# Reviewing a nanobody against an AsnC/Lrp ligand-binding domain

This site asked a binder to solve two chemical problems at once. The edge of a β-strand offered backbone groups that needed hydrogen-bond partners, while the adjoining helix and loop mixed charged and polar side chains with hydrophobic ones. The target was an AsnC/Lrp ligand-binding domain-containing transcription regulator from the TACK group of archaea.

Target sequence: MSIAFVLLNAELGAEGELLNQVKSIEHVKYVYVLYGAYDLVVKIEAPDSETLKKTISGQIRQLKNVRSTLTMTVIE

Starting nanobody: EVQLVESGGGLVQAGGSLRLSCAASGRTSSIDTTGWFRQAPGKERTFVARISSSGSSTYYADSVKGRFTISRDNAKNTVYLQMNSLKPEDTAIYYCAAVVRLAPGIYRWYWGQGTQVTVSS

In silico complex, binder last:
């Protein structure tokens, strides 16, 4: 089990659309809507680190309404 | 707490149809969105379709558009996936997922156990 928290910023005015797009991403466990430096934090729980990396790099970062991301991978 | 139980999977010939059901129980009034994902042997779980709790918003993966239809019956707390024109590539375990709004700005995913769909050529 590999866990990461990914902070996301949406393109301006696309915060709701970004939340909806996250609903199509596998391995998402929680999403928190934030105010401040980031718009969302997404908790991902993948079966292994390879799947975790593919989810973040291949799906989350590829969403059209994502302006920037910050990934924090849980150690151990 | 929300529990999801899938049913309706089975073996079908290419070109055939199946209807999957996802029955929800527990605090179902908090469900924001219900969807289907699938995982073929040796492959990543991928998105198939989702529907909002009102039923007014649906979204499909490109690979199933025009063949699959997602719908809901709120009186039964059940979401359906009608799968038509099935192909061997649709063979997978199909998982139901519900996105539950726990509080303003806080969402949690619940997953079912999956139901096997096998499409023979």
């Amino acid at each position: 089990m590999s866990i990461a928290f990914v902070l996301l910023n949406a393109e301006l005015g696309a915060e709701g659309e970004l939340l909806n797009q996250v609903k199509s991403i596998e391995h998402v466990k929680y999403v928190y809507v934030l105010y401040g430096a980031y718009d969302l934090v997404v908790k991902i729980e993948a079966p292994d680190s390879e799947t975790l990396k593919k989810t973040i790099s291949g799906q989350i970062r590829q969403l059209k309404n994502v302006r920037s991301t910050l990934t924090m991978t849980v150690i151990e | 707490e929300v529990q999801l139980v899938e049913s309706g999977g089975g073996l079908v010939q290419a070109g055939g149809s199946l209807r999957l059901s996802c029955a929800a129980s527990g605090r179902t009034s908090s469900i924001d969105t219900t969807g289907w994902f699938r995982q073929a042997p040796g492959k990543e779980r991928t998105f198939v379709a989702r529907i909002s709790s009102s039923g007014s918003s649906t979204y499909y993966a490109d690979s199933v558009k025009g063949r699959f239809t997602i719908s809901r019956d709120n009186a039964k707390n059940t979401v359906y996936l009608q799968m038509n024109s099935l192909k061997p590539e649709d063979t997978a375990i199909y998982y139901c997922a519900a996105v539950v709004r726990l509080a303003p700005g806080i969402y949690r995913w619940y997953w079912g156990q999956g139901t096997q769909v096998t499409v023979s050529s």

Every structure and binding outcome here was computed, with nothing measured experimentally. Residues are numbered sequentially along each chain, not by an antibody scheme.

In the starting model, the binder's CDR3 loop paired with the target strand running from Lys29 to Val33. CDR1 and CDR2 met the target helix around Lys23, and framework residues lay against target Ser24 to Glu26 and Lys54. Each round made one replacement in the baseline, the best design up to that point.

## Round 1: Arg108 to Trp

Binder Arg108, in CDR3, rested on target Tyr30 and hydrogen-bonded to it, close to the like charge of target Lys29. Judged against the baseline, Trp conferred improved predicted binding and was carried forward.

The indole lay against both Lys29 and Tyr30. Removing the charge repulsion and adding a broad packing surface probably outweighed the lost hydrogen bond.

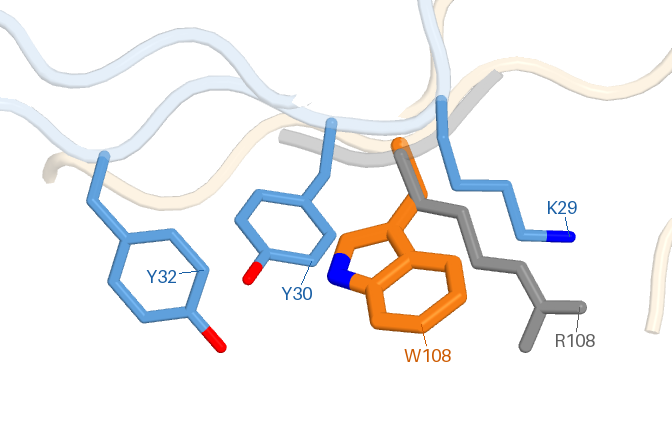
Arg108 to Trp, with the old side chain in gray, the new one in orange, and target Lys29, Tyr30 and Tyr32 in blue. Dashes in these pictures mark polar contacts in a single prediction; only those that persist from model to model count as bonds in the text.

## Round 2: Trp108 to Met

The binder's new Trp108 covered target Lys29 and Tyr30. With Met in its place, the modelled complex seemed more loosely bound, so Trp stayed.

Met touched only Tyr30. Since it was also uncharged, the result suggested that the ring's packing mattered beyond simply avoiding repulsion.

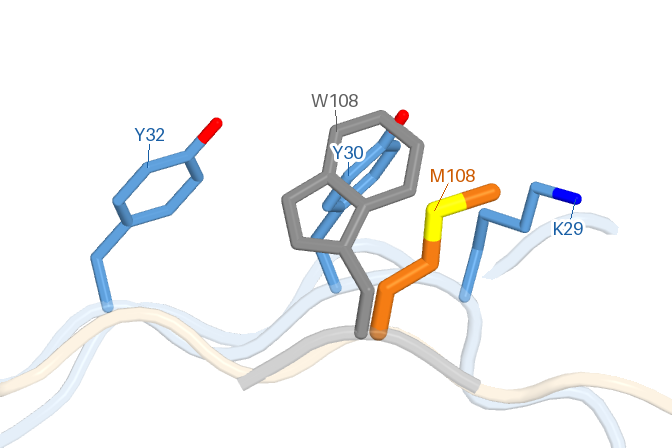
Trp108 to Met beside target Lys29, Tyr30 and Tyr32.

## Round 3: Gly105 to Leu

Binder Gly105, in CDR3, shared a backbone hydrogen bond with target Val33. The binder with Leu there was predicted to underperform the baseline and was set aside.

Leu kept the bond and packed against target Val33 and Tyr35, while binder Tyr107 also reached Val33. These added contacts did not explain the loss, though the bulk may have strained the loop.

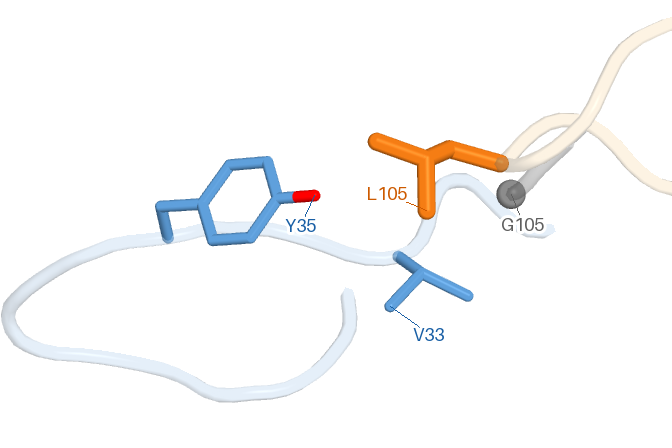
Gly105 to Leu near target Val33 and Tyr35.

## Round 4: Tyr107 to Ser

Binder Tyr107, in CDR3, leaned on target Leu19 and paired through its backbone with target Val31. Summed up briefly, the prediction for Ser was far worse, and Tyr was retained.

The variant could not be placed reliably on the target. Ser has the same backbone groups, so the ring's packing was probably needed to hold the pairing in place.

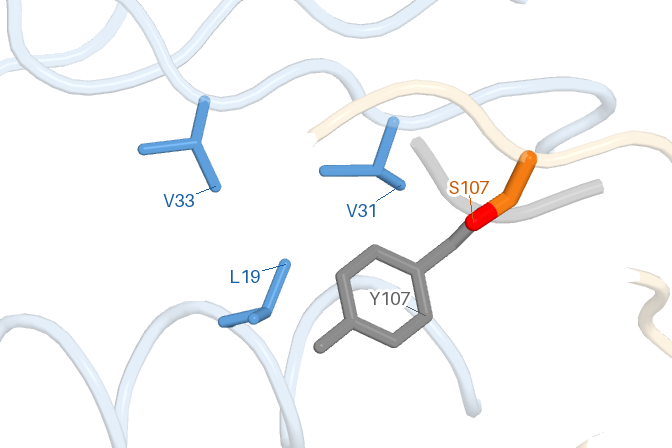
Tyr107 to Ser with target Leu19, Val31 and Val33.

## Round 5: Arg50 to Tyr

Binder Arg50, in CDR2, lay along Lys23 of the target helix and hydrogen-bonded to Ser24 and the backbone of Asn20. In the Tyr variant, predicted recognition of the target was far poorer, and the baseline stood.

No dependable binding arrangement emerged. A rigid phenol probably could not reproduce the reach and hydrogen-bond geometry of arginine.

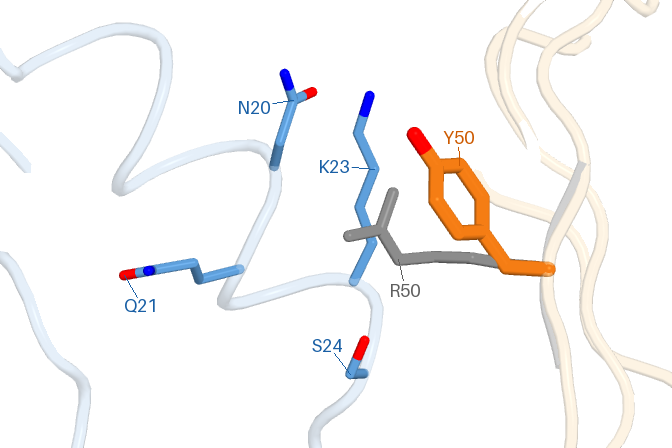
Arg50 to Tyr, laid onto the earlier design's pose, with target Asn20, Lys23 and Ser24.

## Round 6: Asp32 to Lys

Binder Asp32, in CDR1, formed a salt bridge with target Lys23. Against the baseline, Lys conferred greatly diminished binding in the prediction and was dropped.

The model settled on no convincing complex. The charge reversal presumably turned an attraction into a repulsion, at a lysine that neighboring binder residues also touched.

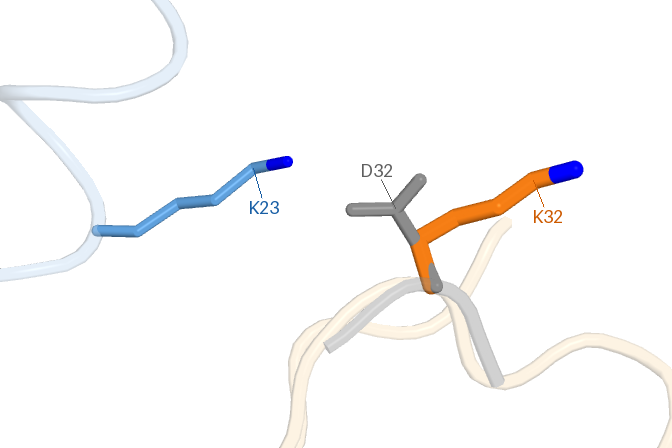
Asp32 to Lys, superimposed on the earlier pose, beside target Lys23.

## Round 7: Trp108 to Tyr

Binder Trp108 still lay across target Lys29 and Tyr30. With Tyr substituted, the computed complex seemed less tightly bound, and Trp remained.

Tyr touched both residues and added a hydrogen bond to Lys29. The broader indole may have been worth more than that bond, since a surface lysine can readily hydrogen-bond to water instead.

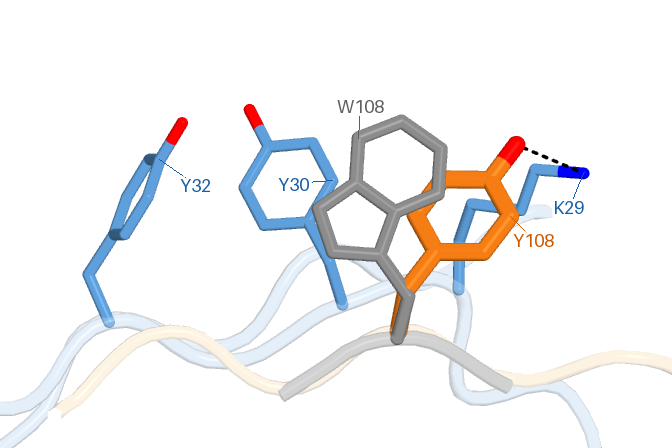
Trp108 to Tyr against target Lys29, Tyr30 and Tyr32.

## Round 8: Trp109 to Thr

Binder Trp109, in CDR3, bridged the target's helix and strand, touching Val22, Lys23 and Val28 through Val31 and sharing a backbone hydrogen bond with Lys29. The binder with Thr was predicted to fall far short of the baseline and was not kept.

Its position on the target was uncertain. A short, polar side chain likely left most of the indole's space empty.

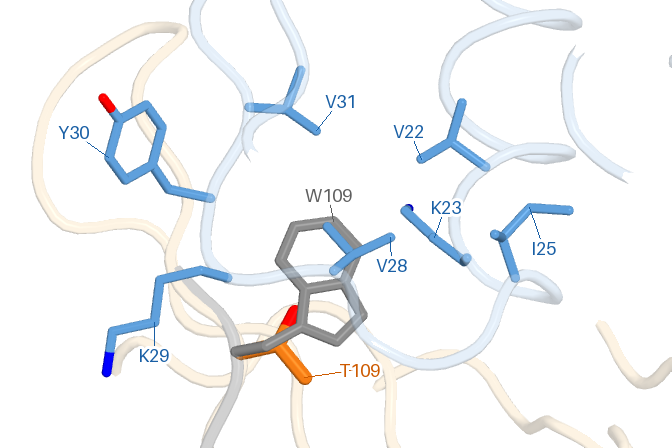
Trp109 to Thr, overlaid on the earlier pose, among target Val22, Lys23 and Val28 through Val31.

## Round 9: Trp109 to Ile

Ile was next tried in place of the same binder Trp109, between target Val22, Lys23 and the strand. The predicted verdict, in short, was much worse, so Trp stayed.

Again no trustworthy complex appeared. Hydrophobicity alone seemed insufficient, which pointed to the size and flat shape of the indole.

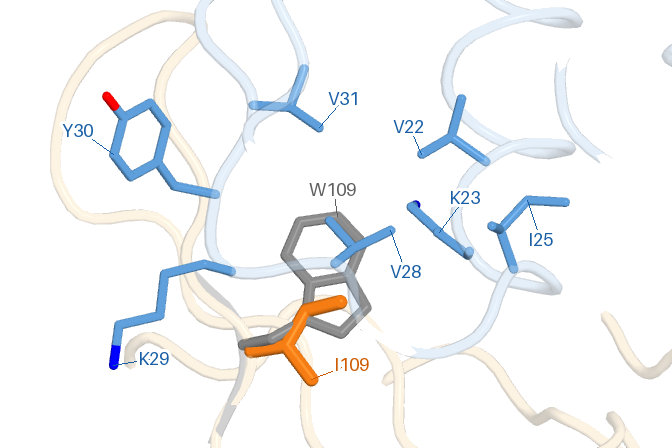
Trp109 to Ile, placed on the earlier pose, with target Val22, Lys23 and Val28 through Val31.

## Round 10: Ile106 to Trp

Binder Ile106, in CDR3, sat against target Tyr32. In the Trp variant, modelled recognition was much poorer, and Ile was retained.

Trp also touched Tyr32, so the contacts did not account for the drop. The larger ring may have fitted awkwardly beside the paired strands.

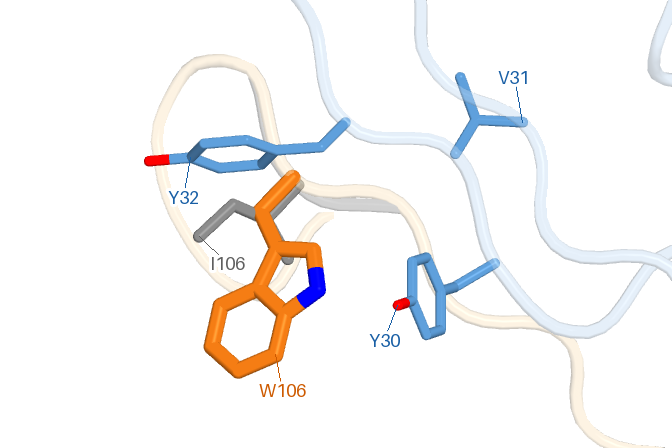
Ile106 to Trp alongside target Tyr30, Val31 and Tyr32.

## Round 11: Arg50 to Asn

Binder Arg50 spanned target Asn20, Lys23 and Ser24. Judged against the baseline, Asn conferred diminished predicted binding and went no further.

Asn only grazed Lys23, and the hydrogen bonds were gone. Its amide could donate such bonds but was probably too short to deliver them to the helix.

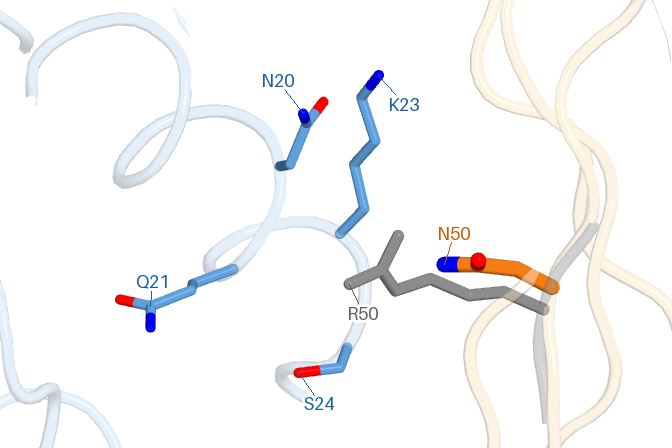
Arg50 to Asn near target Asn20, Lys23 and Ser24.

## Round 12: Arg50 to Ser

This round put Ser in place of binder Arg50, the hydrogen-bond partner of target Asn20 and Ser24. With it, the complex seemed far more loosely bound in the prediction, and Arg stayed.

No credible placement was found. A small hydroxyl side chain presumably could neither reach those partners nor cover target Lys23.

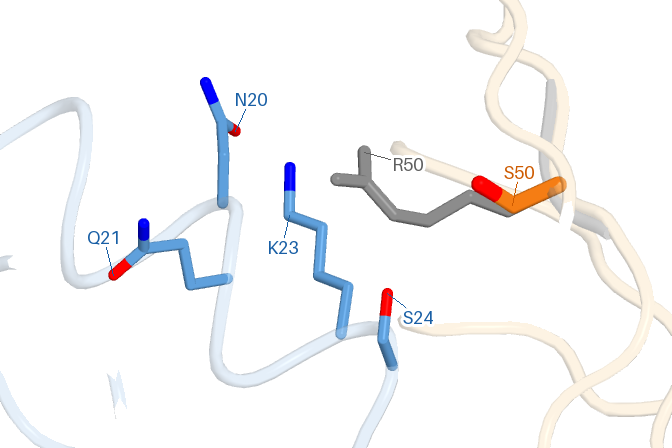
Arg50 to Ser, laid onto the earlier pose, with target Asn20, Lys23 and Ser24.

## Round 13: Gly105 to Ser

Binder Gly105 met target Val33 through a backbone hydrogen bond alone. The binder with Ser was predicted to outbind the baseline and replaced it, carrying both Ser105 and Trp108.

Ser kept the bond and packed against Val33 without reaching target Tyr35. Binder Tyr107 gained contact with Val33 too, but it had also done so with Leu105. A small side chain probably added packing and steadied the loop without crowding it.

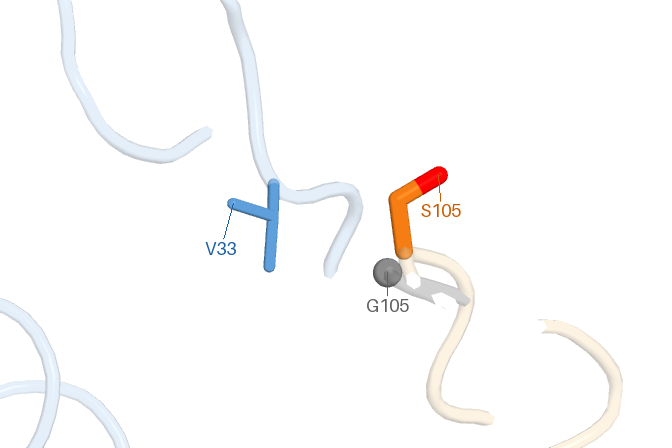
Gly105 to Ser next to target Val33.

## Round 14: Ser105 to Met

Binder Ser105 now both touched target Val33 and paired with its backbone. Put briefly, Met was predicted to be far worse, and Ser remained.

Met preserved those contacts and extended to target Tyr35, as Leu had. A long side chain here may have pushed the loop away from its preferred fit.

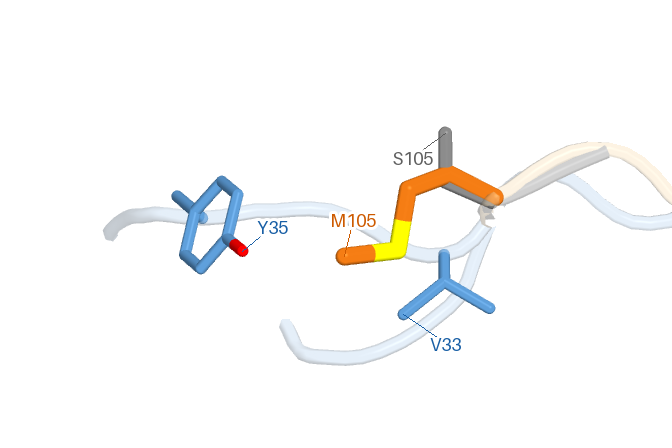
Ser105 to Met with target Val33 and Tyr35.

## Round 15: Tyr59 to Ile

Binder Tyr59, in CDR2, only brushed target Ser24. In the Ile variant, predicted recognition of the target was better, and this design became the baseline.

Ile made no consistent contact with the target, and binder Thr33 lost its hydrogen bond to target Lys23. The contacts therefore left the gain unexplained, though an indirect effect on nearby binder residues was possible.

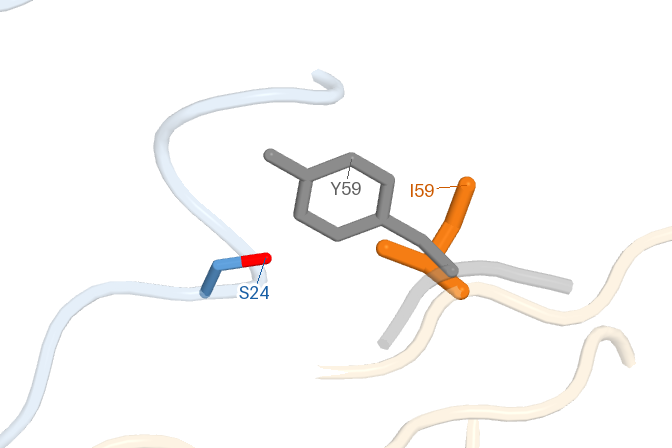
Tyr59 to Ile shown with target Ser24.

## Round 16: Tyr107 to Asp

Binder Tyr107 still covered target Leu19 and paired with the Val31 backbone. Relative to the baseline, Asp conferred sharply diminished computed binding and was discarded.

The binding orientation became uncertain. As with Ser, losing the ring was the likely cause, perhaps compounded by placing a charge beside a hydrophobic patch.

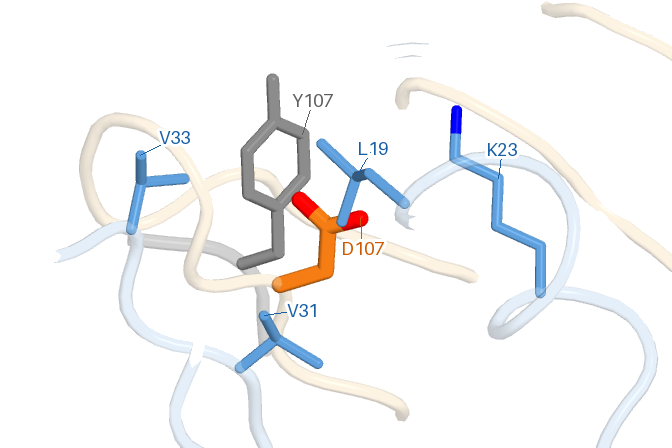
Tyr107 to Asp, superimposed on the earlier pose, among target Leu19, Lys23, Val31 and Val33.

## Round 17: Ser105 to Leu

Binder Ser105 held its backbone bond and packing with target Val33. With Leu there, the modelled complex seemed much more loosely bound, so Ser was kept.

Leu retained those interactions and again touched target Tyr35. Every replacement here that reached Tyr35 fared worse, consistent with limited room at this end of the strand.

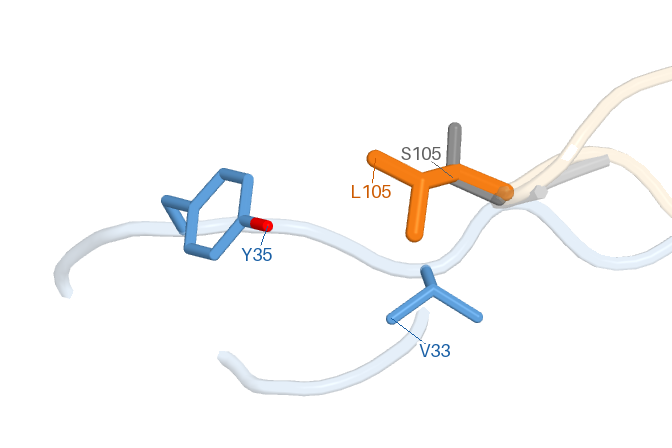
Ser105 to Leu beside target Val33 and Tyr35.

## Round 18: Arg50 to His

Binder Arg50 lay on target Lys23 and hydrogen-bonded to Asn20 and Ser24. The binder with His was predicted to underperform the baseline by a wide margin, leaving Arg in place.

The variant had no reliable docked position. Shorter and mostly uncharged at neutral pH, His probably lacked arginine's combination of reach, charge and hydrogen-bond donors, as did the other replacements here.

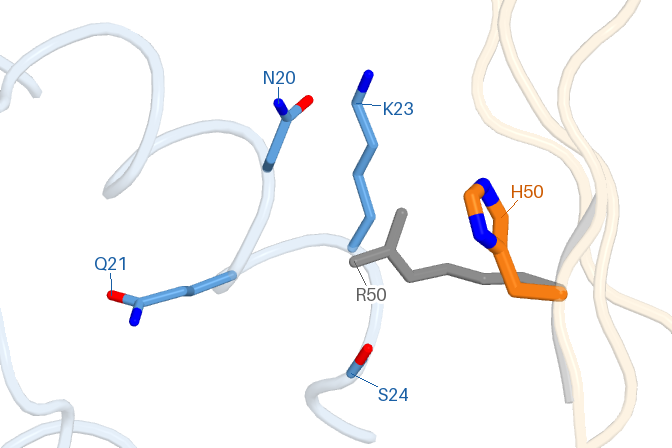
Arg50 to His, overlaid on the earlier pose, near target Asn20, Lys23 and Ser24.

## The combined design: Tyr59 to Ile, Gly105 to Ser and Arg108 to Trp

The best design overall came from round 15 and carried these three replacements. Its predicted binding was far better than that of the start, and its interface was modelled with confidence.

Final sequence: EVQLVESGGGLVQAGGSLRLSCAASGRTSSIDTTGWFRQAPGKERTFVARISSSGSSTIYADSVKGRFTISRDNAKNTVYLQMNSLKPEDTAIYYCAAVVRLAPSIYWWYWGQGTQVTVSS

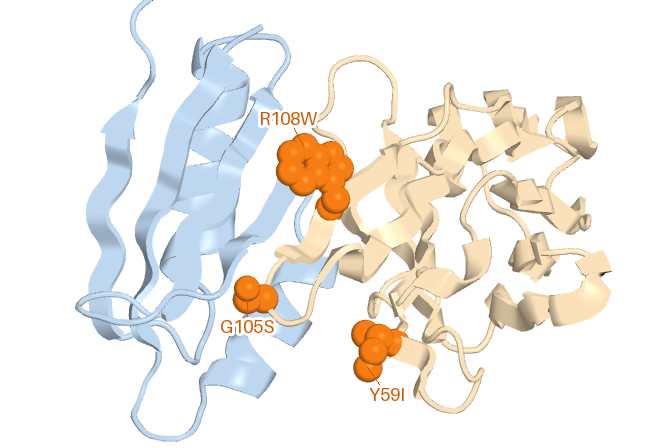
The whole final complex, with the target in pale blue, the binder in pale orange and the side chains that differ from the start as orange spheres.

## What this target wanted from a binder

The predictions favored a CDR3 whose backbone at positions 105, 107 and 109 paired with target Val33, Val31 and Lys29. Large aromatics supported that pairing: binder Tyr107 on target Leu19, and binder Trp109 between helix and strand. At binder position 108, a broad, neutral Trp over target Lys29 and Tyr30 was preferred to Arg, Met or Tyr. Position 105 did best with a small Ser, and position 106 with Ile rather than Trp.

On the helix, the predictions favored an acidic binder Asp32 facing target Lys23, and a long, hydrogen-bonding binder Arg50 reaching target Asn20 and Ser24. Binder Ile59 was preferred to Tyr for reasons that remained unclear. Framework Phe37, Glu44, Arg45, Phe47 and Trp111 also touched the target in the final model but were never varied.

The models argued against shrinking binder positions 107 or 109, replacing Arg50, placing positive charge at 32 or 108, and putting bulky side chains at 105 or enlarging 106. They appeared to favor side chains that fitted the available space over those that merely added contacts.